# Reshaping a helical minibinder against a Rothia DNA glycosylase

The starting design was a 66-residue minibinder that laid two helices against DNA-3-methyladenine glycosylase I from Rothia, a DNA repair enzyme.

Target sequence: MIEIHLQQTHKYAPSLARPRWVRGELTETYYRKEWSQVSLVQEEIFEQLCLLTFQVGLGFETVLKHRSAIATALCNFDLDALANLTDEDLIKICMDPAVIRNLQKFRACRDNAQIIVKHEINLAQIFMDTFENYPTVSDYESLPQYCEESIELAKELTGLGIKFWGPTVLCSVAQALGLIRVIEEN

Starting binder: VEELRKAIRILKRMVDEMQLLKIKYFREGNMKAYRKVRRIQKALVDALVEVEDMLAEELKKEEAQQ

Structure prediction before any mutation:
């Protein structure tokens, strides 16, 4: 009768509407204190992109469990420092069980930082330009997994060599930034 | 219970309006106003969390009394 993923907010917070990915205490805290409110600061946007990169193929609760270790390993998203990590540095990072042991994702975050720095990409500007006029939706079920806007941005960034930032990742970050907005009706 | 639900809707709307205002000041390069709105938004989120917790407690009480 009730689909497992239709109203996941009912399982954890049955009295309150929530996006489907809110499944436990860590995702609840992220939803309440961060989601749709992330600042337009370069390093904060980059952090969201990295978290969603690690989320590909995993539950978001798992990514949040390892978040502090991932942040430390990625130089707390200081892009110049991250861009300068060597392959040997990344291999050493992946020996630590506190992170999510996926060398390809750590390498991608480092490589993406290099591309952002090299091309002087202003993440706030590209997200605002891409998503600012996205229509407000009236409920959490109407939130897109991807959209024309995120597909187009993904093509542009992939053309620069960016990895893992597909349409779904970019759409999810646009939601975290509050550029794709939910305003519930009475 | 209904009063708490109304308060939640109002607070969520205010948090959303602060995000729009943060975007506006960011585009204008007004970082002083940006930081101030960021602080206001954080306070509103803290209030929203408190009201949501109050609602959850009230619903538990109603469920236990049925």
């Amino acid at each position: 009768m009730i689909e497992i993923h239709l109203q996941q907010t009912h399982k954890y917070a049955p009295s309150l509407a929530r996006p489907r990915w809110v499944r436990g205490e860590l995702t609840e805290t992220y939803y309440r204190k961060e989601w749709s409110q992330v600042s337009l600061v370069q390093e904060e946007i980059f952090e969201q992109l990295c978290l969603l990169t690690f989320q590909v193929g995993l539950g978001f609760e798992t990514v949040l469990k390892h978040r502090s270790a991932i942040a430390t390993a990625l130089c707390n998203f200081d892009l110049d420092a991250l861009a300068n990590l060597t392959d040997e540095d990344l291999i050493k990072i992946c020996m630590d069980p506190a992170v999510i042991r996926n060398l390809q994702k750590f390498r991608a975050c480092r490589d993406n930082a290099q591309i952002i720095v090299k091309h002087e990409i202003n993440l706030a500007q590209i997200f605002m330009d891409t998503f600012e006029n996205y229509p407000t939706v009236s409920d959490y079920e109407s939130l897109p997994q991807y959209c024309e806007e995120s597909i187009e941005l993904a093509k542009e960034l992939t053309g620069l060599g960016i990895k893992f930032w597909g349409p779904t990742v970019l759409c999810s970050v646009a939601q975290a930034l509050g550029l794709i907005r939910v305003i519930e009706e009475n | 219970v209904e009063e708490l639900r109304k308060a939640i809707r109002i607070l969520k709307r205010m948090v959303d309006e602060m995000q729009l205002l943060k975007i506006k000041y960011f585009r204008e390069g007004n970082m002083k106003a940006y930081r101030k709105v960021r602080r206001i938004q954080k306070a509103l989120v803290d209030a929203l969390v408190e009201v949501e917790d109050m609602l959850a407690e009230e619903l538990k009480k109603e469920e236990a009394q049925q």

In helix 1, the binder's Ile23 and Phe26 rested against target Leu40, with Phe26 also reaching Ala124 and Met128. Nearby, binder Lys12, Asp16 and Arg27 formed salt bridges with target Glu184, Arg181 and Glu132, respectively. Helix 2 ran past the target loop containing Gln37 and Ser39 and brought its own Val49, Glu52 and Asp53 to target Arg32.

Every structure and binding effect described here was computed by a model that predicts complexes and rates their interfaces, and none was measured.

## Step 1: E52K

Glu52, in binder helix 2, lay against target Leu16 and formed salt bridges with Arg18 and Arg32, although the target's acidic Glu28 was also close. With lysine in its place, predicted affinity fell steeply.

The model could no longer place the binder reliably. Reversing the charge probably turned attraction to the arginines into repulsion. Glu52 was kept.

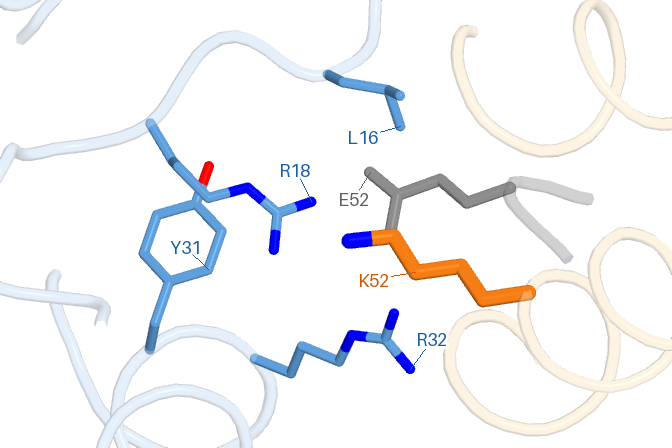
E52K beside target Leu16, Arg18, Tyr31 and Arg32, with the old side chain gray, the new one orange and target residues blue. In every panel, a dashed line is a polar contact in that particular model; the description keeps to bonds found in a majority of the models.

## Step 2: R27K

Arg27, in binder helix 1, leaned on target Met128 and paired with Glu132. The lysine variant scored about level with the starting design.

Lysine made the same contacts, suggesting that either long, positive side chain could serve. The substitution was not carried forward.

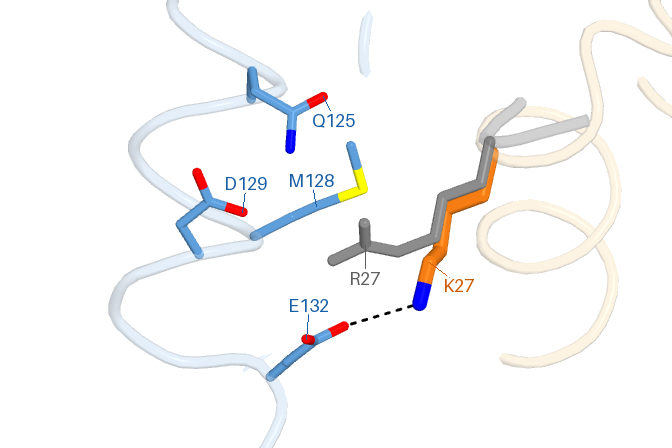
R27K with target Gln125, Met128, Asp129 and Glu132.

## Step 3: K12L + Q19E + L59F

In binder helix 1, Lys12 paired with target Glu184 while sitting near the like-charged Arg18. Gln19 touched target Gln37 and hydrogen bonded to the backbone of Val38 and Leu177. Leu59, in helix 2, had no lasting contact. The combined variant was predicted to bind far more weakly and was discarded.

No dependable arrangement of the complex emerged. Leucine cannot form a salt bridge, and charged glutamate cannot donate hydrogen bonds to backbone carbonyls as glutamine can, but the loss could not be assigned to any one substitution.

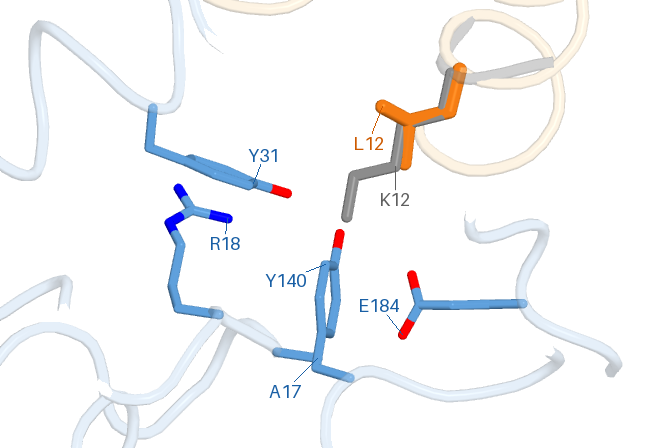
K12L, with the variant laid onto the earlier design's pose, near target Arg18, Tyr31, Tyr140 and Glu184.

## Step 4: K12Y + R38Y + L59H

Here binder Lys12 and Leu59 changed along with Arg38, a helix 2 residue that hydrogen bonded to target Ser39 and formed a salt bridge with Glu44. Predicted binding was essentially unchanged, so the starting design stayed.

Tyr12 hydrogen bonded to the backbone of target Val182 and lay against Ile183. Tyr38 only brushed target Gln37 and Ser39, while His59 reached Pro14. The new contacts may have offset the lost salt bridges, or those bridges may have contributed little.

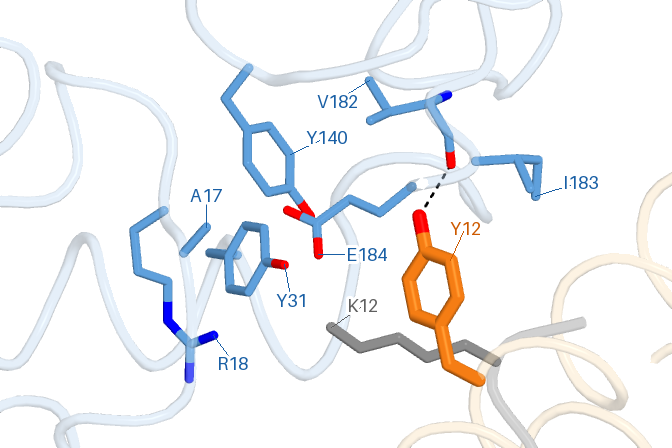
K12Y among target Arg18, Val182, Ile183 and Glu184.

## Step 5: R38N

Binder Arg38, the partner of target Ser39 and Glu44, was now replaced alone by the shorter, neutral asparagine. The result was a predicted gain, and this became the best design so far.

Asn38 merely grazed target Ser39. Elsewhere, binder Gln19 gained contact with target Ser36, Ile23 with Leu179, and Leu55 with Leu16, while Asp16 left Ile183. Removing a bulky side chain may have let the helices settle more closely, outweighing the lost salt bridge.

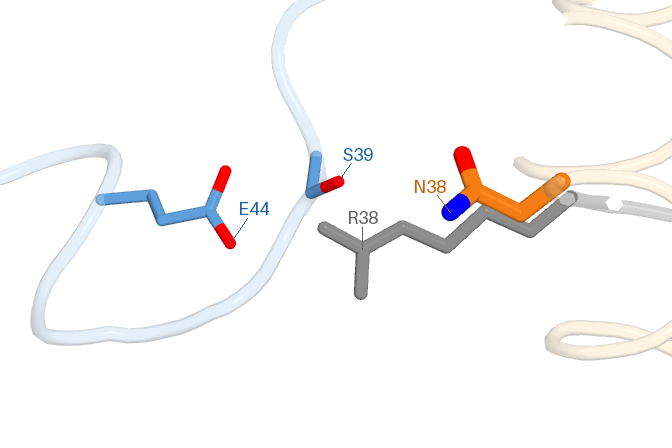
R38N next to target Ser39 and Glu44.

## Step 6: I23F

Ile23, in binder helix 1, occupied a hydrophobic patch formed by target Leu40, Met128 and Leu179. Phenylalanine there scored about the same as the best design so far and was not retained.

The ring kept those neighbors and added target Gly178, but binder Asp16 lost its salt bridge to target Arg181. Extra packing may have been cancelled by disturbance along the helix.

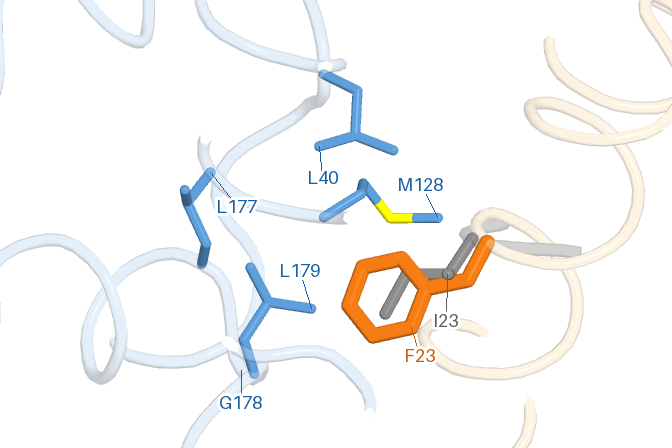
I23F against target Leu40, Met128, Gly178 and Leu179.

## Step 7: R5K

Near the start of binder helix 1, Arg5 hydrogen bonded to target Ser15. Exchanging it for lysine left predicted affinity much as it was.

Lys5 found no regular partner, so this peripheral hydrogen bond seemed dispensable. The best design so far still carried Arg5.

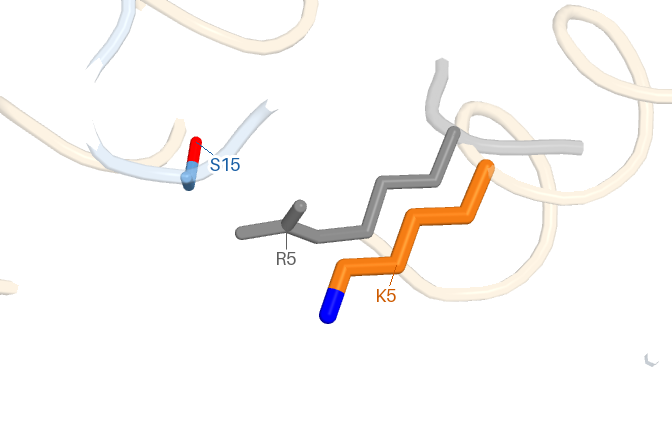
R5K near target Ser15.

## Step 8: E52N

Binder Glu52, lying against target Leu16 and paired with Arg18 and Arg32, became asparagine. This brought a large predicted loss, and the variant was dropped.

Asn52 hardly reached those residues. Salt bridges also vanished between binder Asp16, Asp46 and Asp53 and target Arg181, Lys33 and Arg32, respectively, although binder Glu17 picked up Arg181. A short, neutral side chain apparently could not anchor this end of the interface.

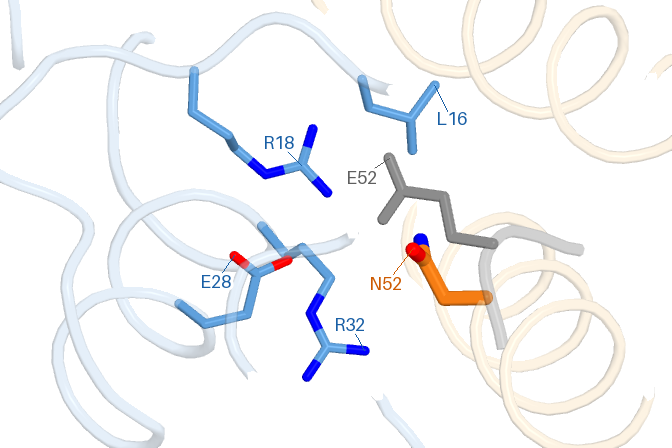
E52N with target Leu16, Arg18, Glu28 and Arg32.

## Step 9: E52I

The same binder glutamate, with its nonpolar contact and its arginine partners, was replaced by isoleucine. The variant was predicted to bind more weakly, though less drastically so than with lysine or asparagine.

Ile52 preserved packing against target Leu16 and also lay against Arg32, but could form no salt bridges. The variants together suggested that both packing and negative charge mattered here. Glutamate, which supplied both, stayed.

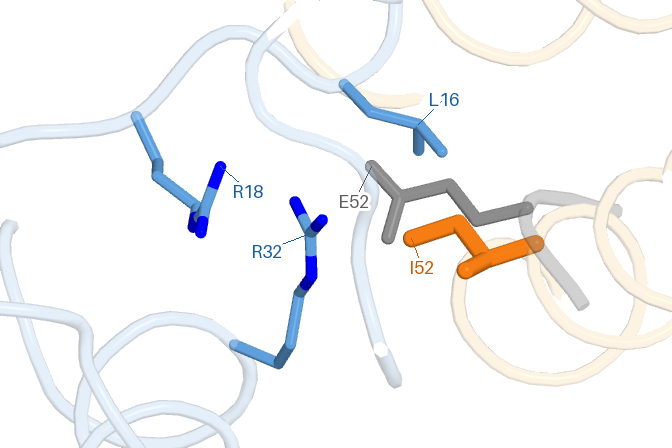
E52I beside target Leu16, Arg18 and Arg32.

## Step 10: L59M

Leu59, toward the end of binder helix 2, made only glancing contact with target Ser15. Methionine produced no appreciable predicted change.

Met59 rested more fully against that serine, but contact at this edge seemed to be worth little. Leucine remained.

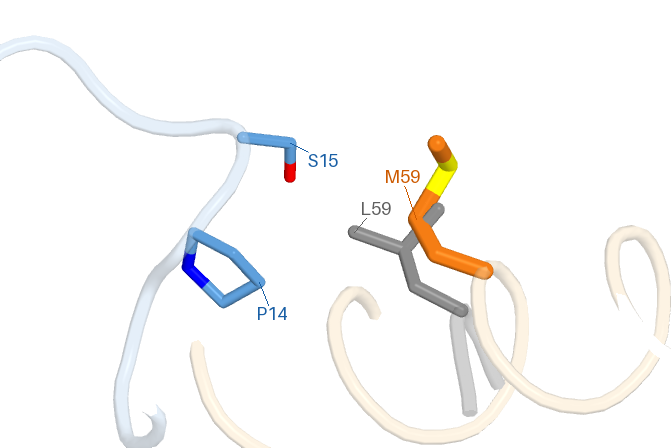
L59M near target Pro14 and Ser15.

## Step 11: R5K + D16E + I23F

These substitutions all lay in binder helix 1, where Arg5 hydrogen bonded to target Ser15, Asp16 paired with Arg181, and Ile23 touched Leu40, Met128 and Leu179. Together they were predicted to improve binding, and all were carried forward.

Lys5 again had no steady partner, and Phe23 again added target Gly178. Glu16 held the bridge to target Arg181 and touched Ile183. Binder Phe26 also reached target Gln125, and Asn38 hydrogen bonded to Ser39.

R5K and I23F had each been neutral alone, which pointed to D16E or to the combination. Glutamate's extra reach may have preserved the salt bridge that aspartate lost when Phe23 was introduced, but D16E was never tested separately.

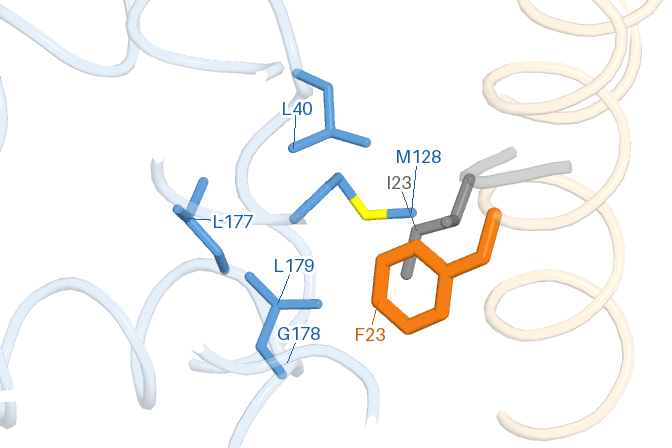
I23F with target Leu40, Met128, Leu177, Gly178 and Leu179.

## Step 12: Q19L

By now binder Gln19, one helical turn from Phe23, had only a hydrogen bond to the backbone of target Leu177. Predicted affinity rose with leucine, making this the best design so far.

Leu19 nestled against target Gly178. Binder Glu16 gained packing with target Arg181, Val45 with Gln37, and Leu55 with Pro14, while Arg27 and Gln41 lost some. Glycine leaves the backbone accessible, and covering it with a nonpolar group may have been worth more than the hydrogen bond.

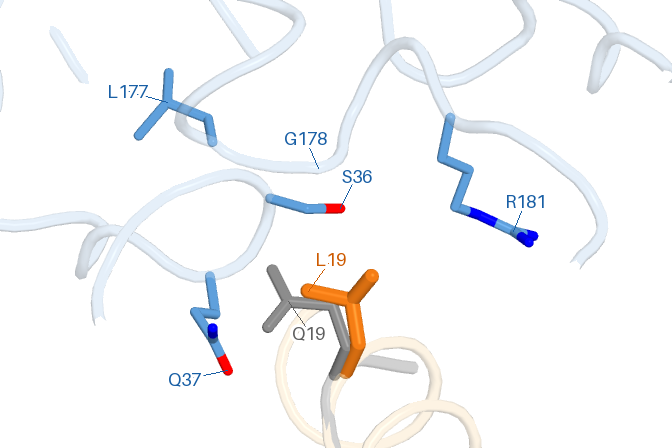
Q19L among target Ser36, Gln37, Leu177, Gly178 and Arg181.

## Step 13: L19R + F26V + N38S

Binder Leu19 covered target Gly178, Phe26 spanned Leu40, Ala124, Gln125 and Met128, and Asn38 hydrogen bonded to Ser39. The variant replacing them scored far below the best design so far and was set aside.

Arg19 hydrogen bonded to the backbone of target Gly178 but brought its positive charge close to Arg181. Val26 no longer reached target Ala124 or Gln125, and Ser38 scarcely met Ser39. Repulsion, reduced packing and the lost hydrogen bond could each have contributed.

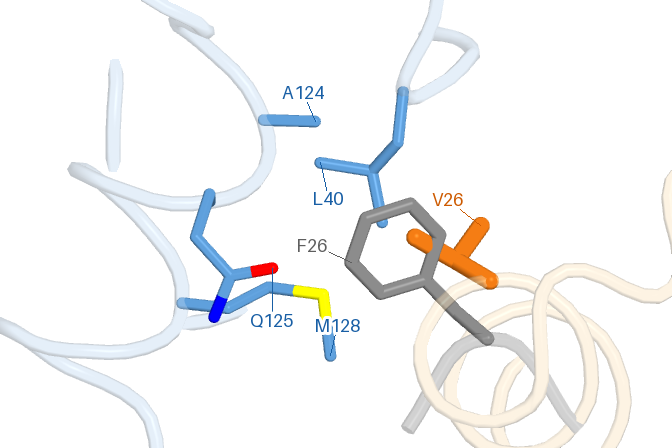
F26V facing target Leu40, Ala124, Gln125 and Met128.

## Step 14: D53S

Asp53, in binder helix 2, joined Glu52 in pairing with target Arg32. Serine was predicted to impair binding, so aspartate was kept.

Ser53 made only faint contact with the arginine, and binder Leu55 came away from target Pro14. The neighboring glutamate was apparently not enough to make up for the missing charge.

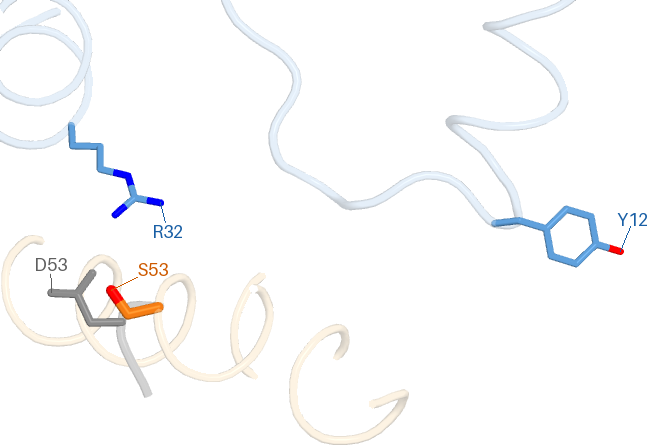
D53S with target Tyr12 and Arg32.

## Step 15: R27K

In the best design so far, binder Arg27 bridged to both target Asp129 and Glu132. Lysine gave neither a clear predicted gain nor a loss, and arginine stayed.

Lys27 kept the bridge to target Glu132 and lay against Met128. As in step 2, the exact shape of the positive side chain seemed unimportant.

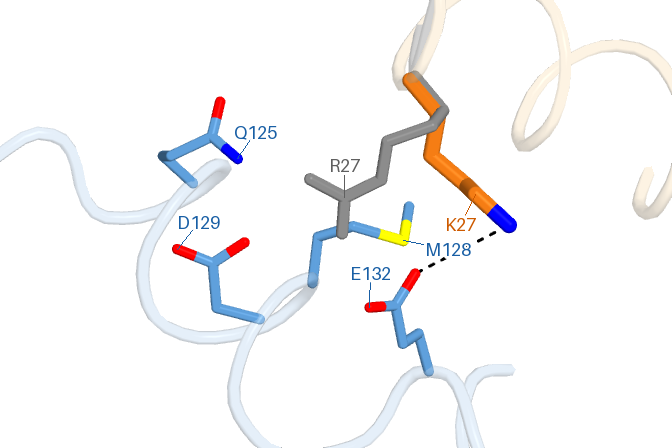
R27K beside target Gln125, Met128, Asp129 and Glu132.

## Step 16: I8V + F23Y + R27A

In binder helix 1, Ile8 touched target Pro14, Phe23 covered Leu40, Met128, Gly178 and Leu179, and Arg27 paired with Asp129 and Glu132. Predicted affinity fell with these substitutions, and none was kept.

Val8 and Ala27 had no consistent contact with the target. Tyr23 hydrogen bonded to the backbone of target Leu177 but lost Gly178. The missing salt bridges and packing were plausible causes, though their shares could not be separated.

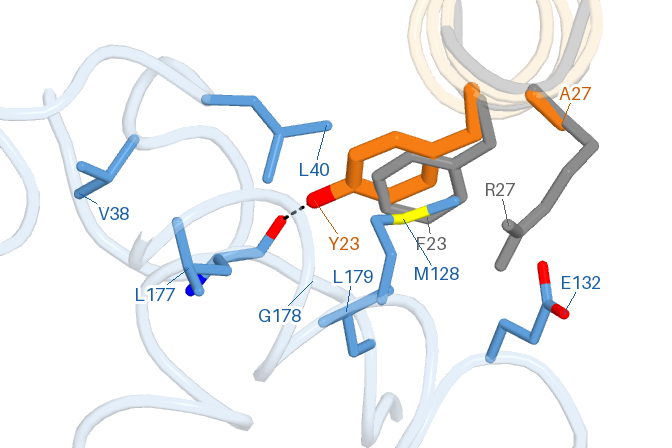
F23Y and R27A with target Leu40, Met128, Glu132, Leu177, Gly178 and Leu179.

## The resulting design

The best design overall came from step 12 and carried R5K + D16E + Q19L + I23F + R38N. It was predicted to bind far more tightly than the starting design, with a confidently modelled interface.

Final binder: VEELKKAIRILKRMVEEMLLLKFKYFREGNMKAYRKVNRIQKALVDALVEVEDMLAEELKKEEAQQ

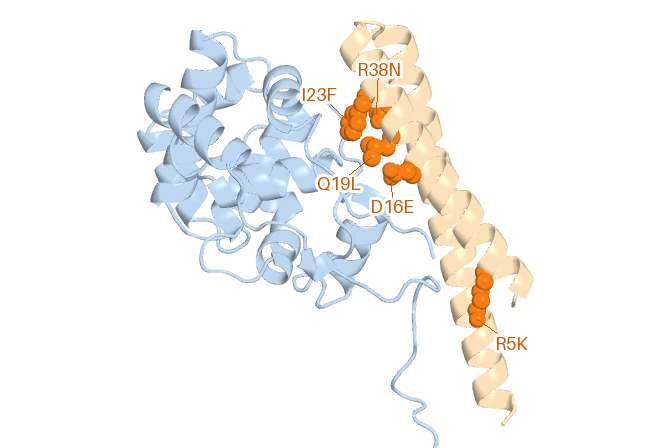
The final complex, with the target pale blue, the binder pale orange and side chains that differ from the start as orange spheres.

## What this target wants from a binder

The predictions most clearly favored acidic residues facing target Arg32: glutamate at binder position 52 and aspartate at 53. Every tested replacement of either lowered predicted affinity.

Along helix 1, they favored a nonpolar surface, with Leu19 over target Gly178 and Phe23 and Phe26 on the patch around Leu40 and Met128. Only Leu19 showed a predicted gain by itself. Phe23 was part of a favorable combination with Lys5 and Glu16, the latter paired with target Arg181. At binder position 27, arginine and lysine suited target Glu132 about equally. At 38, compact asparagine was preferred to arginine beside target Ser39, while the conservative changes at peripheral positions 5 and 59 mattered little.

Above all, the predictions argued against removing or reversing the negative charge at binder positions 52 and 53. Less certainly, because these changes came only in combinations, they argued against a charge at 19 and small side chains at 26 or 27.